The target was a YgiT-type zinc finger domain-containing protein from the Terrabacteria group.

Target sequence: MSKCRNCGNEFNVSDAIMEFNDALDGEYNYDEEIGGALCFDCAIYDYDPEYVSNSNLGRAIQMMNGDEDYDDEFVKKWL

Starting antibody Fv, with each chain numbered sequentially: VH: EVTLKESGPALVKPTQTLTLTCTFSGFSQERKLVSDGWIRQPPGKALEWLANIRYDDEKFYNPSLKNRLTISKDTSKNQVVLTMTNMDPVDTATYYCARTDVTGKSVWGQGTMVTVSS VL: DIQMTQSPSSLSASVGDRVTITCLASEDISSYLAWYQQKPGKAPKLLIYAADRLESGVPSRFSGSGSGTDYTLTISSLQPEDFATYYCQQVDTYPWTFGGGTKVEIK

In silico complex, binder last:
């Protein structure tokens, strides 16, 4: 388990590699661009803030757009 | 590629406040999770980190100087500003701004020399 | 605070020599270490970040290695343009800190 340099949450680097590469259709290489520094959610925000998914970042974007009930603490944490 | 340029006075008198501005230009910046900051180097001496400001406005200061330093950013102008109070001749140095991403990769400005004397 | 002990403080070498510079961190910095080259009157130039990742445009004769507290910059075959002062910097933990520098001079 590693600690994200942005949000401080623990994460599994192997899972983050797979999720990042899948989410960006292999256009970016997690090992080359992130190197274990960020969890999936923060890594996606760093490279593609328009990515929308079931991730915490995607949910925060939905809250800002009015697609989910707004939660100020959640939005501040993930945006 | 982003380009950084420092601006401010070349000469400051003892006890005055120094204000330095780092202006960012270029549109090829892809990363959002960056920290912008300042480093100084007295003539013939080692580099000394001064302060950083994160993309989300969280600020960090060199503890030996923290009561003298204030860092801020103005995103509408693409600028990061450092103020340093109570300048002394020992603060004579070249001042650099730099942007650092989460992997530790950084881009630096060319530096600006600040001389503190009567 | 994390102190960076850089050694040697200076060295003399000839063109073609293999040069090794070491930085020792007082605490584990998890490979968040950068190496810089600086020539007189110029800004530092990033060579290596994340301990072993070569910056774009930097010649392959430069390499970084190490983990934990012990880090090394190696120049495999010193060139005339490599005579400069080299600095390490840890960017793991605030306050960020630099090594004291290593001046590489002509023998």
């Amino acid at each position: 388990m590693s600690k994200c340099r942005n949000c401080g949450n623990e994460f599994n680097v192997s899972d983050a590699i797979m999720e990042f590469n899948d989410a960006l259709d292999g256009e970016y290489n997690y090992d080359e661009e992130i190197g274990g520094a960020l969890c999936f959610d923060c890594a996606i925000y760093d490279y593609d803030p328009e990515y929308v998914s079931n991730s915490n970042l995607g949910r925060a974007i939905q809250m800002m757009n009015g697609d989910e009930d707004y939660d100020d603490e959640f939005v501040k944490k993930w945006l | 590629e982003v380009t950084l340029k420092e601006s401010g006075p070349a000469l400051v008198k003892p006890t005055q406040t120094l204000t330095l501005t780092c202006t960012f230009s270029g549109f090829s910046q892809e990363r959002k999770l960056v920290s912008d900051g300042w480093i100084r180097q007295p003539p013939g001496k080692a580099l000394e980190w001064l302060a950083n400001i994160r993309y989300d406005d969280e600020k960090f200061y060199n503890p030996s100087l923290k009561n003298r330093l204030t860092i801020s950013k103005d995103t509408s102008k693409n600028q990061v500003v450092l103020t340093m109070t109570n300048m002394d001749p020992v603060d004579t140095a070249t001042y650099y701004c730099a942007r650092t991403d989460v992997t530790g990769k950084s881009v630096w400005g060319q530096g600006t020399m600040v001389t503190v004397s009567s | 605070d994390i102190q960076m002990t850089q050694s040697p403080s200076s060295l003399s070498a000839s063109v073609g020599d293999r040069v090794t510079i070491t930085c020792l961190a007082s605490e584990d910095i998890s490979s968040y270490l950068a190496w810089y080259q600086q020539k007189p009157g110029k800004a530092p130039k990033l060579l290596i970040y994340a301990a072993d990742r070569l910056e774009s445009g930097v010649p392959s004769r430069f390499s970084g290695s190490g983990s934990g507290t012990d880090y090394t910059l190696t120049i495999s075959s010193l060139q005339p343009e490599d005579f400069a002062t080299y600095y390490c910097q840890q960017v793991d933990t605030y306050p960020w800190t630099f090594g004291g520098g290593t001046k590489v001079e002509i023998k």

All structures here were computed rather than measured, so every effect on binding should be read as a prediction.

## Mutant 1: VH K32R/Y55H

VH K32R/Y55H, in CDR-H1 and CDR-H2, strengthened the modelled interaction and was carried forward. VH Arg32 kept lysine's backbone hydrogen bonds to target Asp46, adding packing against Tyr45 and a salt bridge to Asp48. VH His55 still hydrogen-bonded to target Asn6 but no longer packed against it. The new charge pair may have outweighed that loss, although neither mutation was tested alone.

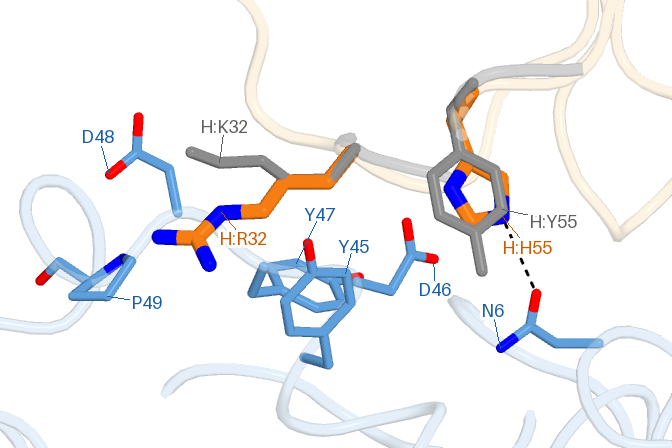
VH K32R/Y55H near target Asn6, Asp46 and Asp48, with old side chains gray, new ones orange and target residues blue. In every panel, a dashed line is a polar contact in that particular model; the description keeps to bonds found in a majority of the models.

## Mutant 2: VH R31Y/R32M/R54T

With VH R31Y/R32M/R54T, the modelled interaction became far weaker than in the best design so far. No reliable pose emerged. VH Arg31 and Arg32 had formed salt bridges with target Glu33, Asp46 and Asp48, while VH Arg54 had hydrogen-bonded to target Asn6. Removing so much positive charge probably suited this acidic surface poorly.

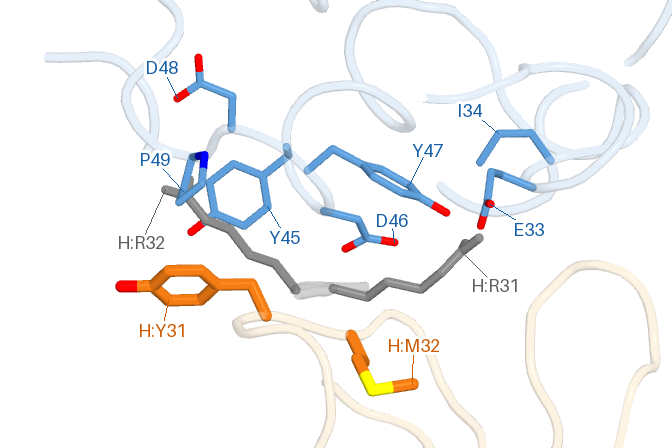
VH R31Y/R32M with target Glu33, Asp46 and Asp48.

## Mutant 3: VH E30N and VL Y32N

Pairing VH E30N with VL Y32N, in CDR-L1, also greatly weakened the modelled interaction, and the antibody could not be placed with confidence. VH Glu30 had bonded to target Asp48 backbone to backbone, and VL Tyr32 had rested against target Arg5. Asparagine could in principle preserve the backbone bond, but it lacks tyrosine's broad packing surface.

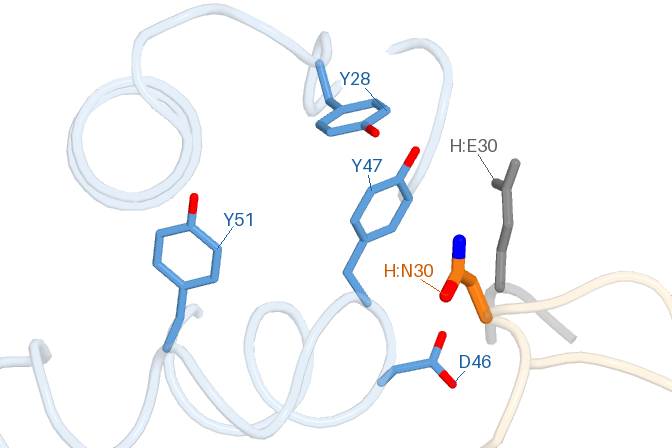
VH E30N near target Tyr28, Tyr47 and Tyr51.

## Mutant 4: VH S28W/V102Y

The modelled interaction weakened with VH S28W/V102Y. In CDR-H3, VH Tyr102 kept valine's contacts and also reached target Ile34 and Asp46. In CDR-H1, however, VH Trp28 lost serine's hydrogen bonds to target Tyr51, and bonds from that loop to the backbone of target Glu33 and Asp46 disappeared. The added bulk may have unsettled the loop.

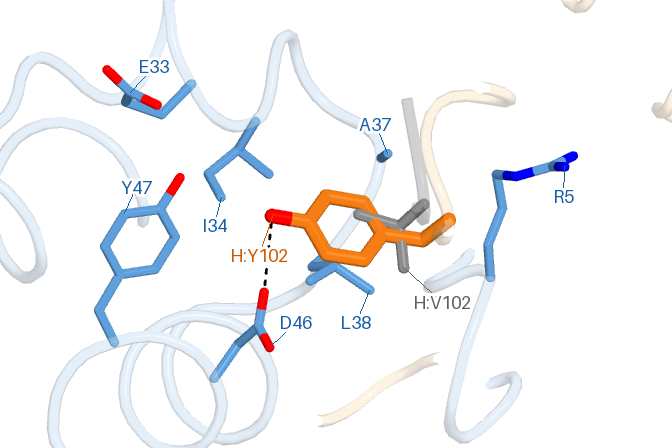
VH V102Y among target Ile34, Ala37, Leu38 and Asp46.

## Mutant 5: VH E30Q/R32M/H55Y

VH E30Q/R32M/H55Y gave a stronger modelled interaction and became the best design so far. VH Gln30 and Met32 gave up the bonds to target Asp48, but the methionine packed against target Val52, Ile61 and Gln62, and its backbone bonded to Asn65. The restored VH Tyr55 lay against target Asn6, Ile61 and Leu79, while VH Lys73 in the framework bonded to the backbone of target Met64. Together, the mutations seem to have traded a salt bridge for a broader, partly hydrophobic interface.

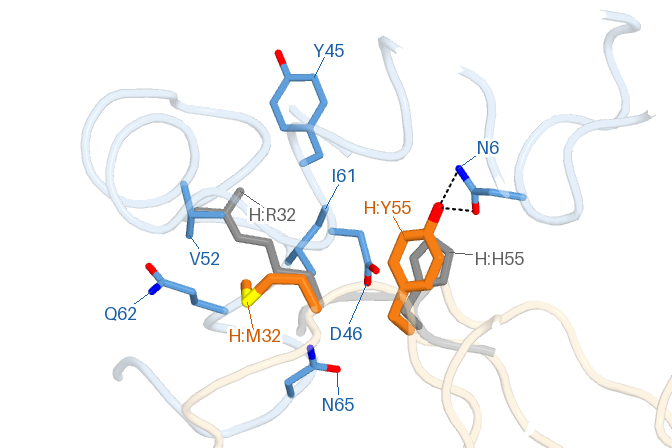
VH R32M/H55Y near target Asn6, Val52 and Ile61, with the old binder superimposed on the new pose.

## Mutant 6: VH S28P/M32Q

Adding VH S28P/M32Q made the modelled interaction stronger again, and both mutations were kept. VH Pro28, like the serine before it, only grazed target Asp67. VH Gln32 retained the backbone bonds to target Asp46 and Asn65 and the packing against Val52, but lost Tyr45, Ile61 and Gln62. Nearby, VH Gln29 gained a backbone hydrogen bond to target Asp67, and VH Gln30 engaged target Tyr47. Proline's rigidity or glutamine's polarity may have helped the whole loop settle.

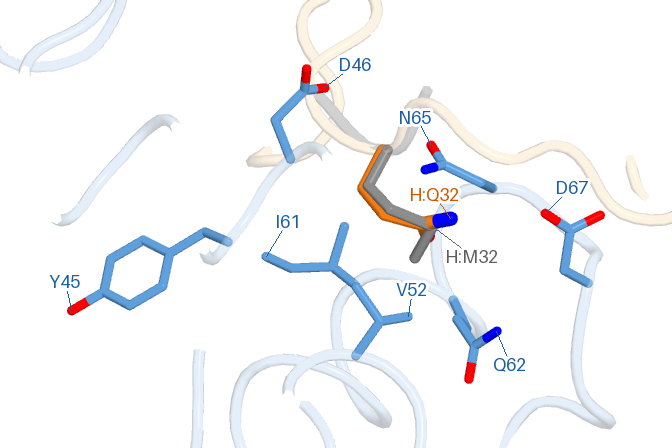
VH M32Q with target Asp46, Val52 and Asn65.

## Mutant 7: VH Q30I and VL D92E

Relative to mutant 6, VH Q30I with VL D92E left the modelled interaction much weaker. VL Glu92, in CDR-L3, gained a salt bridge to target Arg5. VH Ile30 still packed against target Tyr47, but its nonpolar side chain could not bond to that residue's backbone. CDR-H1 also lost its bonds to target Asn65 and Asp67, and the new salt bridge apparently could not compensate.

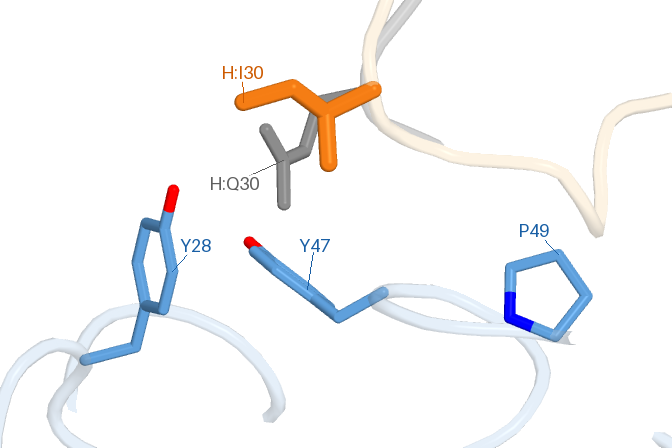
VH Q30I beside target Tyr28, Tyr47 and Pro49.

## Mutant 8: VH Q30Y/Y55R and VL Y32T

A far weaker modelled interaction followed from VH Q30Y/Y55R with VL Y32T. The mutations replaced the amide that had bonded to target Tyr47 and the rings that had covered target Asn6, Ile61 and Arg5. Lost aromatic packing is a plausible cause, but the pose was too uncertain to show what the new residues did.

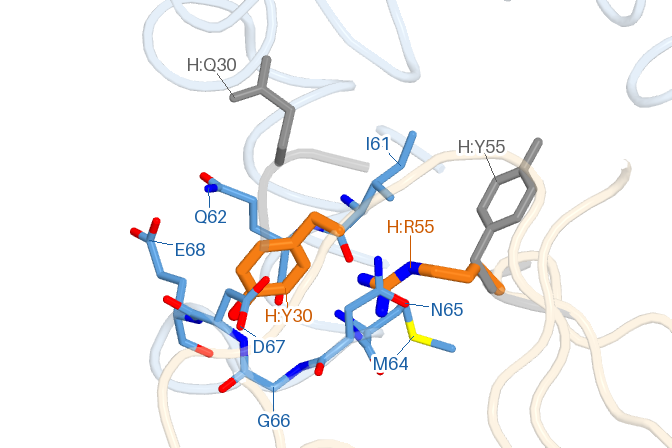
VH Q30Y/Y55R superimposed on the earlier design's pose, near target Ile61, Asn65 and Asp67.

## Mutant 9: VH D56N/R99K

VH D56N/R99K, in CDR-H2 and CDR-H3, sharply weakened the modelled interaction. VH Asp56 had only brushed target Leu79, whereas VH Arg99 had hydrogen-bonded to the backbone of target Asn65. Neither replacement held a steady contact, and VH Gln29 lost target Asp67. Lysine preserves charge but may have lacked the reach and geometry of arginine's guanidinium group.

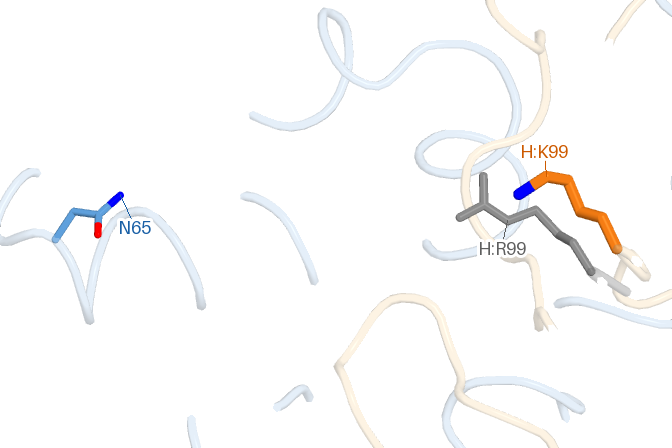
VH R99K with target Asn65.

## Mutant 10: VH Q29Y/Q32Y

The modelled interaction was much weaker with VH Q29Y/Q32Y. VH Tyr29 lost the backbone bond to target Asp67. VH Tyr32 held on to target Asp46 but contacted Tyr45 and Pro49 in place of Val52 and Asn65, while VH Gln30 let go of target Tyr47. The rings probably did not fit the loop's previous arrangement, illustrating how side chains can influence even backbone contacts.

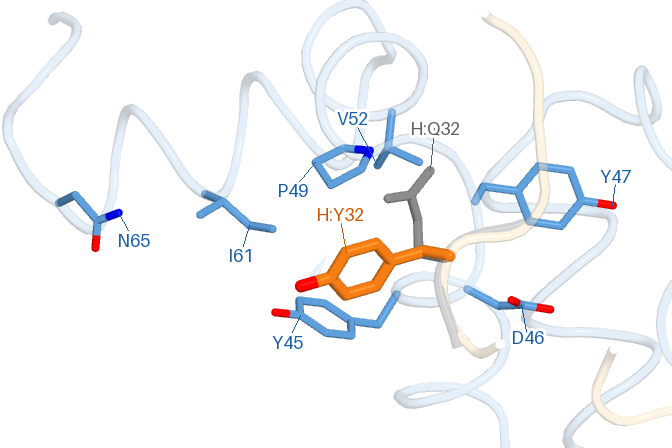
VH Q32Y among target Tyr45, Asp46, Pro49 and Val52.

## Mutant 11: VH R31K/L33M and VL V91E

Combining VH R31K/L33M with VL V91E weakened the modelled interaction greatly. VH Lys31 kept arginine's bond to the backbone of target Glu33 but lost the Asp46 salt bridge and Tyr47 packing. VH Met33 retained most of leucine's contacts, and VL Glu91 kept valine's backbone bond to target Arg5. The missing salt bridge is a likely contributor, though other CDR-H1 hydrogen bonds vanished too.

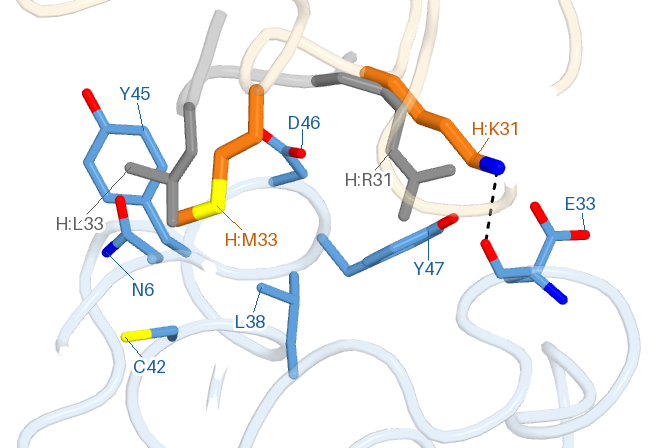
VH R31K/L33M with target Glu33, Leu38, Cys42 and Asp46.

## Mutant 12: VH R31I/Q32N and VL V91E

VH R31I/Q32N with VL V91E produced a far weaker modelled interaction and no dependable pose. Isoleucine cannot reproduce the salt bridge from VH Arg31 to target Asp46, and the shorter VH Asn32 may have fallen short of target Val52. VL Glu91 also added negative charge facing an already acidic protein.

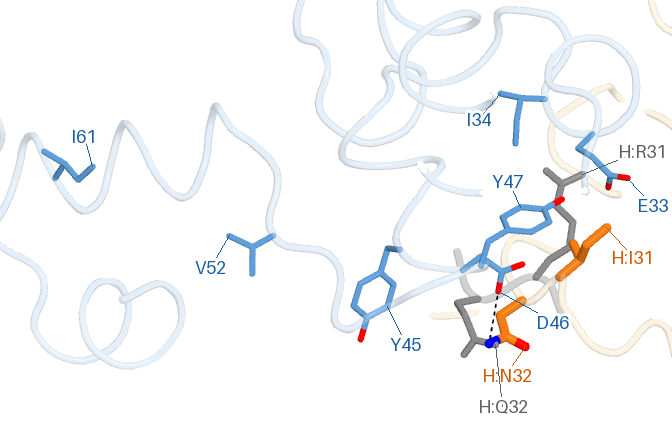
VH R31I/Q32N near target Glu33, Asp46 and Val52.

## Mutant 13: VH Y55K and VL Y32E

When VH Y55K and VL Y32E were introduced, the modelled interaction became much weaker, and the antibody's placement was uncertain. VH Tyr55 had packed against target Asn6 and Ile61, and VL Tyr32 against target Arg5. Flexible, charged side chains were presumably poor substitutes for flat rings, even though glutamate could in principle pair with arginine.

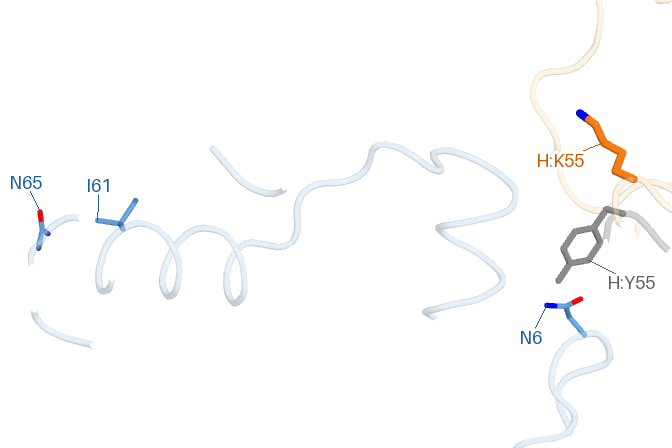
VH Y55K beside target Asn6, Ile61 and Asn65.

## Mutant 14: VH L33K/R54K

VH L33K/R54K made the modelled interaction far weaker, leaving no trustworthy pose. VH Leu33 had nestled against target Asn6, Leu38, Cys42 and Asp46, where lysine would probably pay a penalty for burying its charge. VH Lys54 may also have been unable to match arginine's hydrogen bonds to the backbone and side chain of target Asn6.

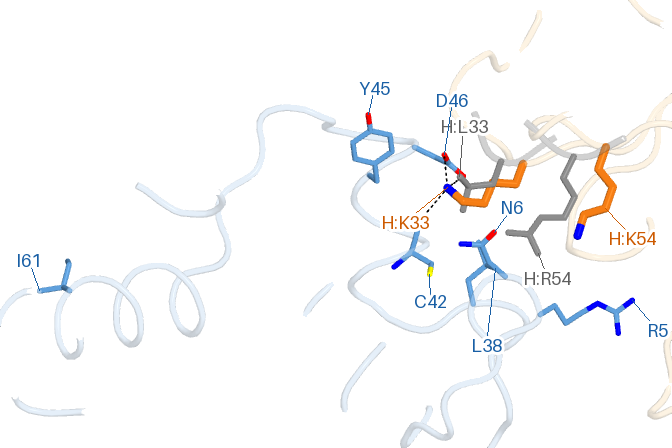
VH L33K/R54K with target Asn6, Leu38 and Cys42.

## Mutant 15: VH L33H/R54S/Y55Q

The modelled interaction weakened steeply with VH L33H/R54S/Y55Q, and the pose moved. VH His33 kept the backbone bond to target Asp46 but none of leucine's packing, while VH Ser54 and Gln55 made no lasting contact. All three original residues had touched target Asn6, suggesting that an anchor had been removed.

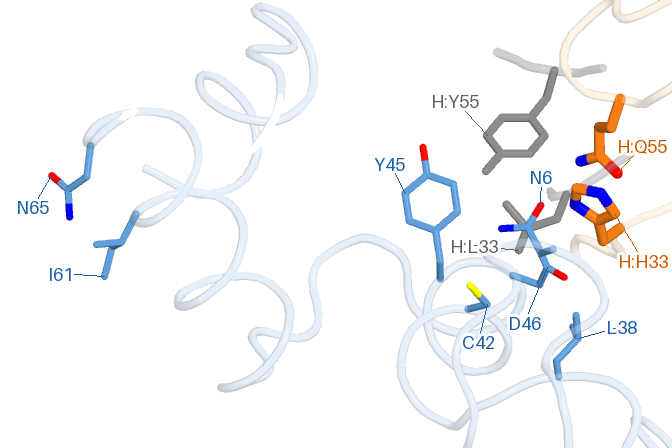
VH L33H/Y55Q among target Asn6, Leu38, Asp46 and Ile61.

## Mutant 16: VH Q29I/Q32R

For VH Q29I/Q32R, the modelled interaction was much weaker than in the best design so far. VH Ile29 lost the bond to target Asp67. VH Arg32 engaged target Tyr45 and Asp46 but gave up Val52 and Asn65, without recovering the Asp48 salt bridge of mutant 1. Arginine's value here seems to have depended on the surrounding loop.

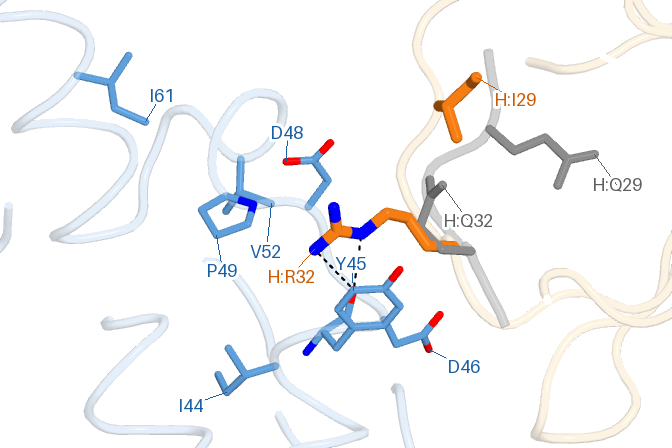
VH Q29I/Q32R near target Tyr45, Asp46, Asp48 and Val52.

## Mutant 17: VH R31H and VL D92T

VH R31H with VL D92T greatly weakened the modelled interaction and displaced the antibody. VL Thr92, like aspartate, hardly contacted target Arg5. VH His31, shorter than arginine and mostly neutral, made a hydrogen bond to target Asp46 in place of the salt bridge and lost the bond to the Glu33 backbone. That may explain why CDR-H1 also released target Val52, Asn65 and Asp67.

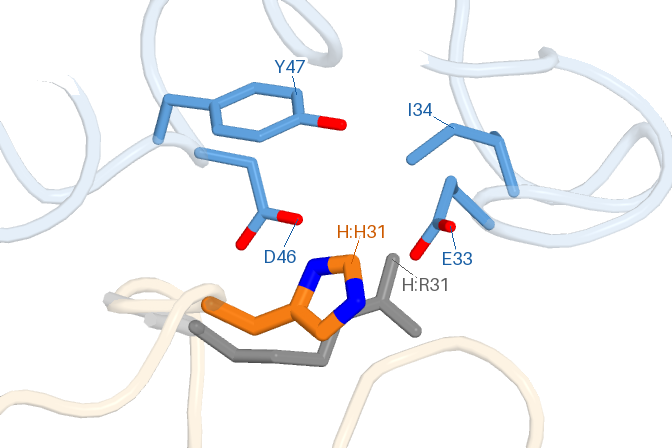
VH R31H with target Glu33, Asp46 and Tyr47.

## What the predictions favor

Mutant 6 was the best design overall, with a far stronger modelled interaction than the starting antibody. Its net mutations were VH S28P/E30Q/K32Q, all in CDR-H1.

Final design: VH: EVTLKESGPALVKPTQTLTLTCTFSGFPQQRQLVSDGWIRQPPGKALEWLANIRYDDEKFYNPSLKNRLTISKDTSKNQVVLTMTNMDPVDTATYYCARTDVTGKSVWGQGTMVTVSS VL: DIQMTQSPSSLSASVGDRVTITCLASEDISSYLAWYQQKPGKAPKLLIYAADRLESGVPSRFSGSGSGTDYTLTISSLQPEDFATYYCQQVDTYPWTFGGGTKVEIK

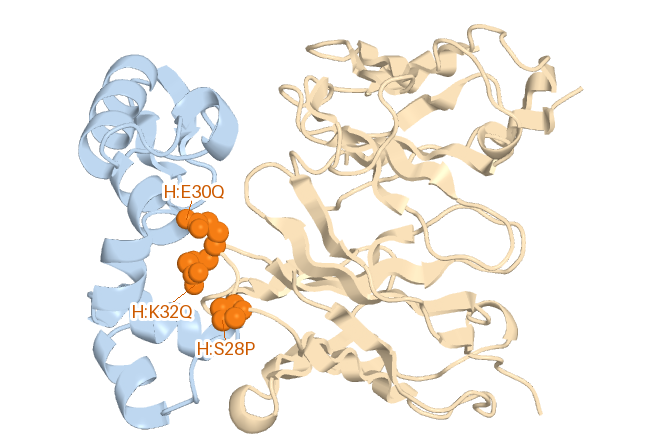
The whole final complex, with the target pale blue, the binder pale orange and side chains that differ from the start as orange spheres.

The predictions favor an interface centered on CDR-H1 and target Asp46, although mutations always came in groups, so individual preferences remain inferences. They point to arginine at VH 31 for the salt bridge, glutamine at VH 32 beside target Val52, and hydrophobic leucine at VH 33 against target Leu38 and Cys42. With proline at VH 28 and glutamines at VH 29 and 30, the loop also hydrogen-bonded to target Asp67 and Tyr47.

Around that loop, they favor arginines at VH 54 and 99 to hydrogen-bond to target Asn6 and Asn65, and tyrosines at VH 55 and VL 32 to pack against target Asn6, Ile61 and Arg5. They argue against shortening these arginines, even to lysine, replacing the tyrosines with small or charged residues, or putting a polar side chain at VH 33. New contacts elsewhere did not improve predicted binding when CDR-H1 lost its hold on target Asp46 or Asp67.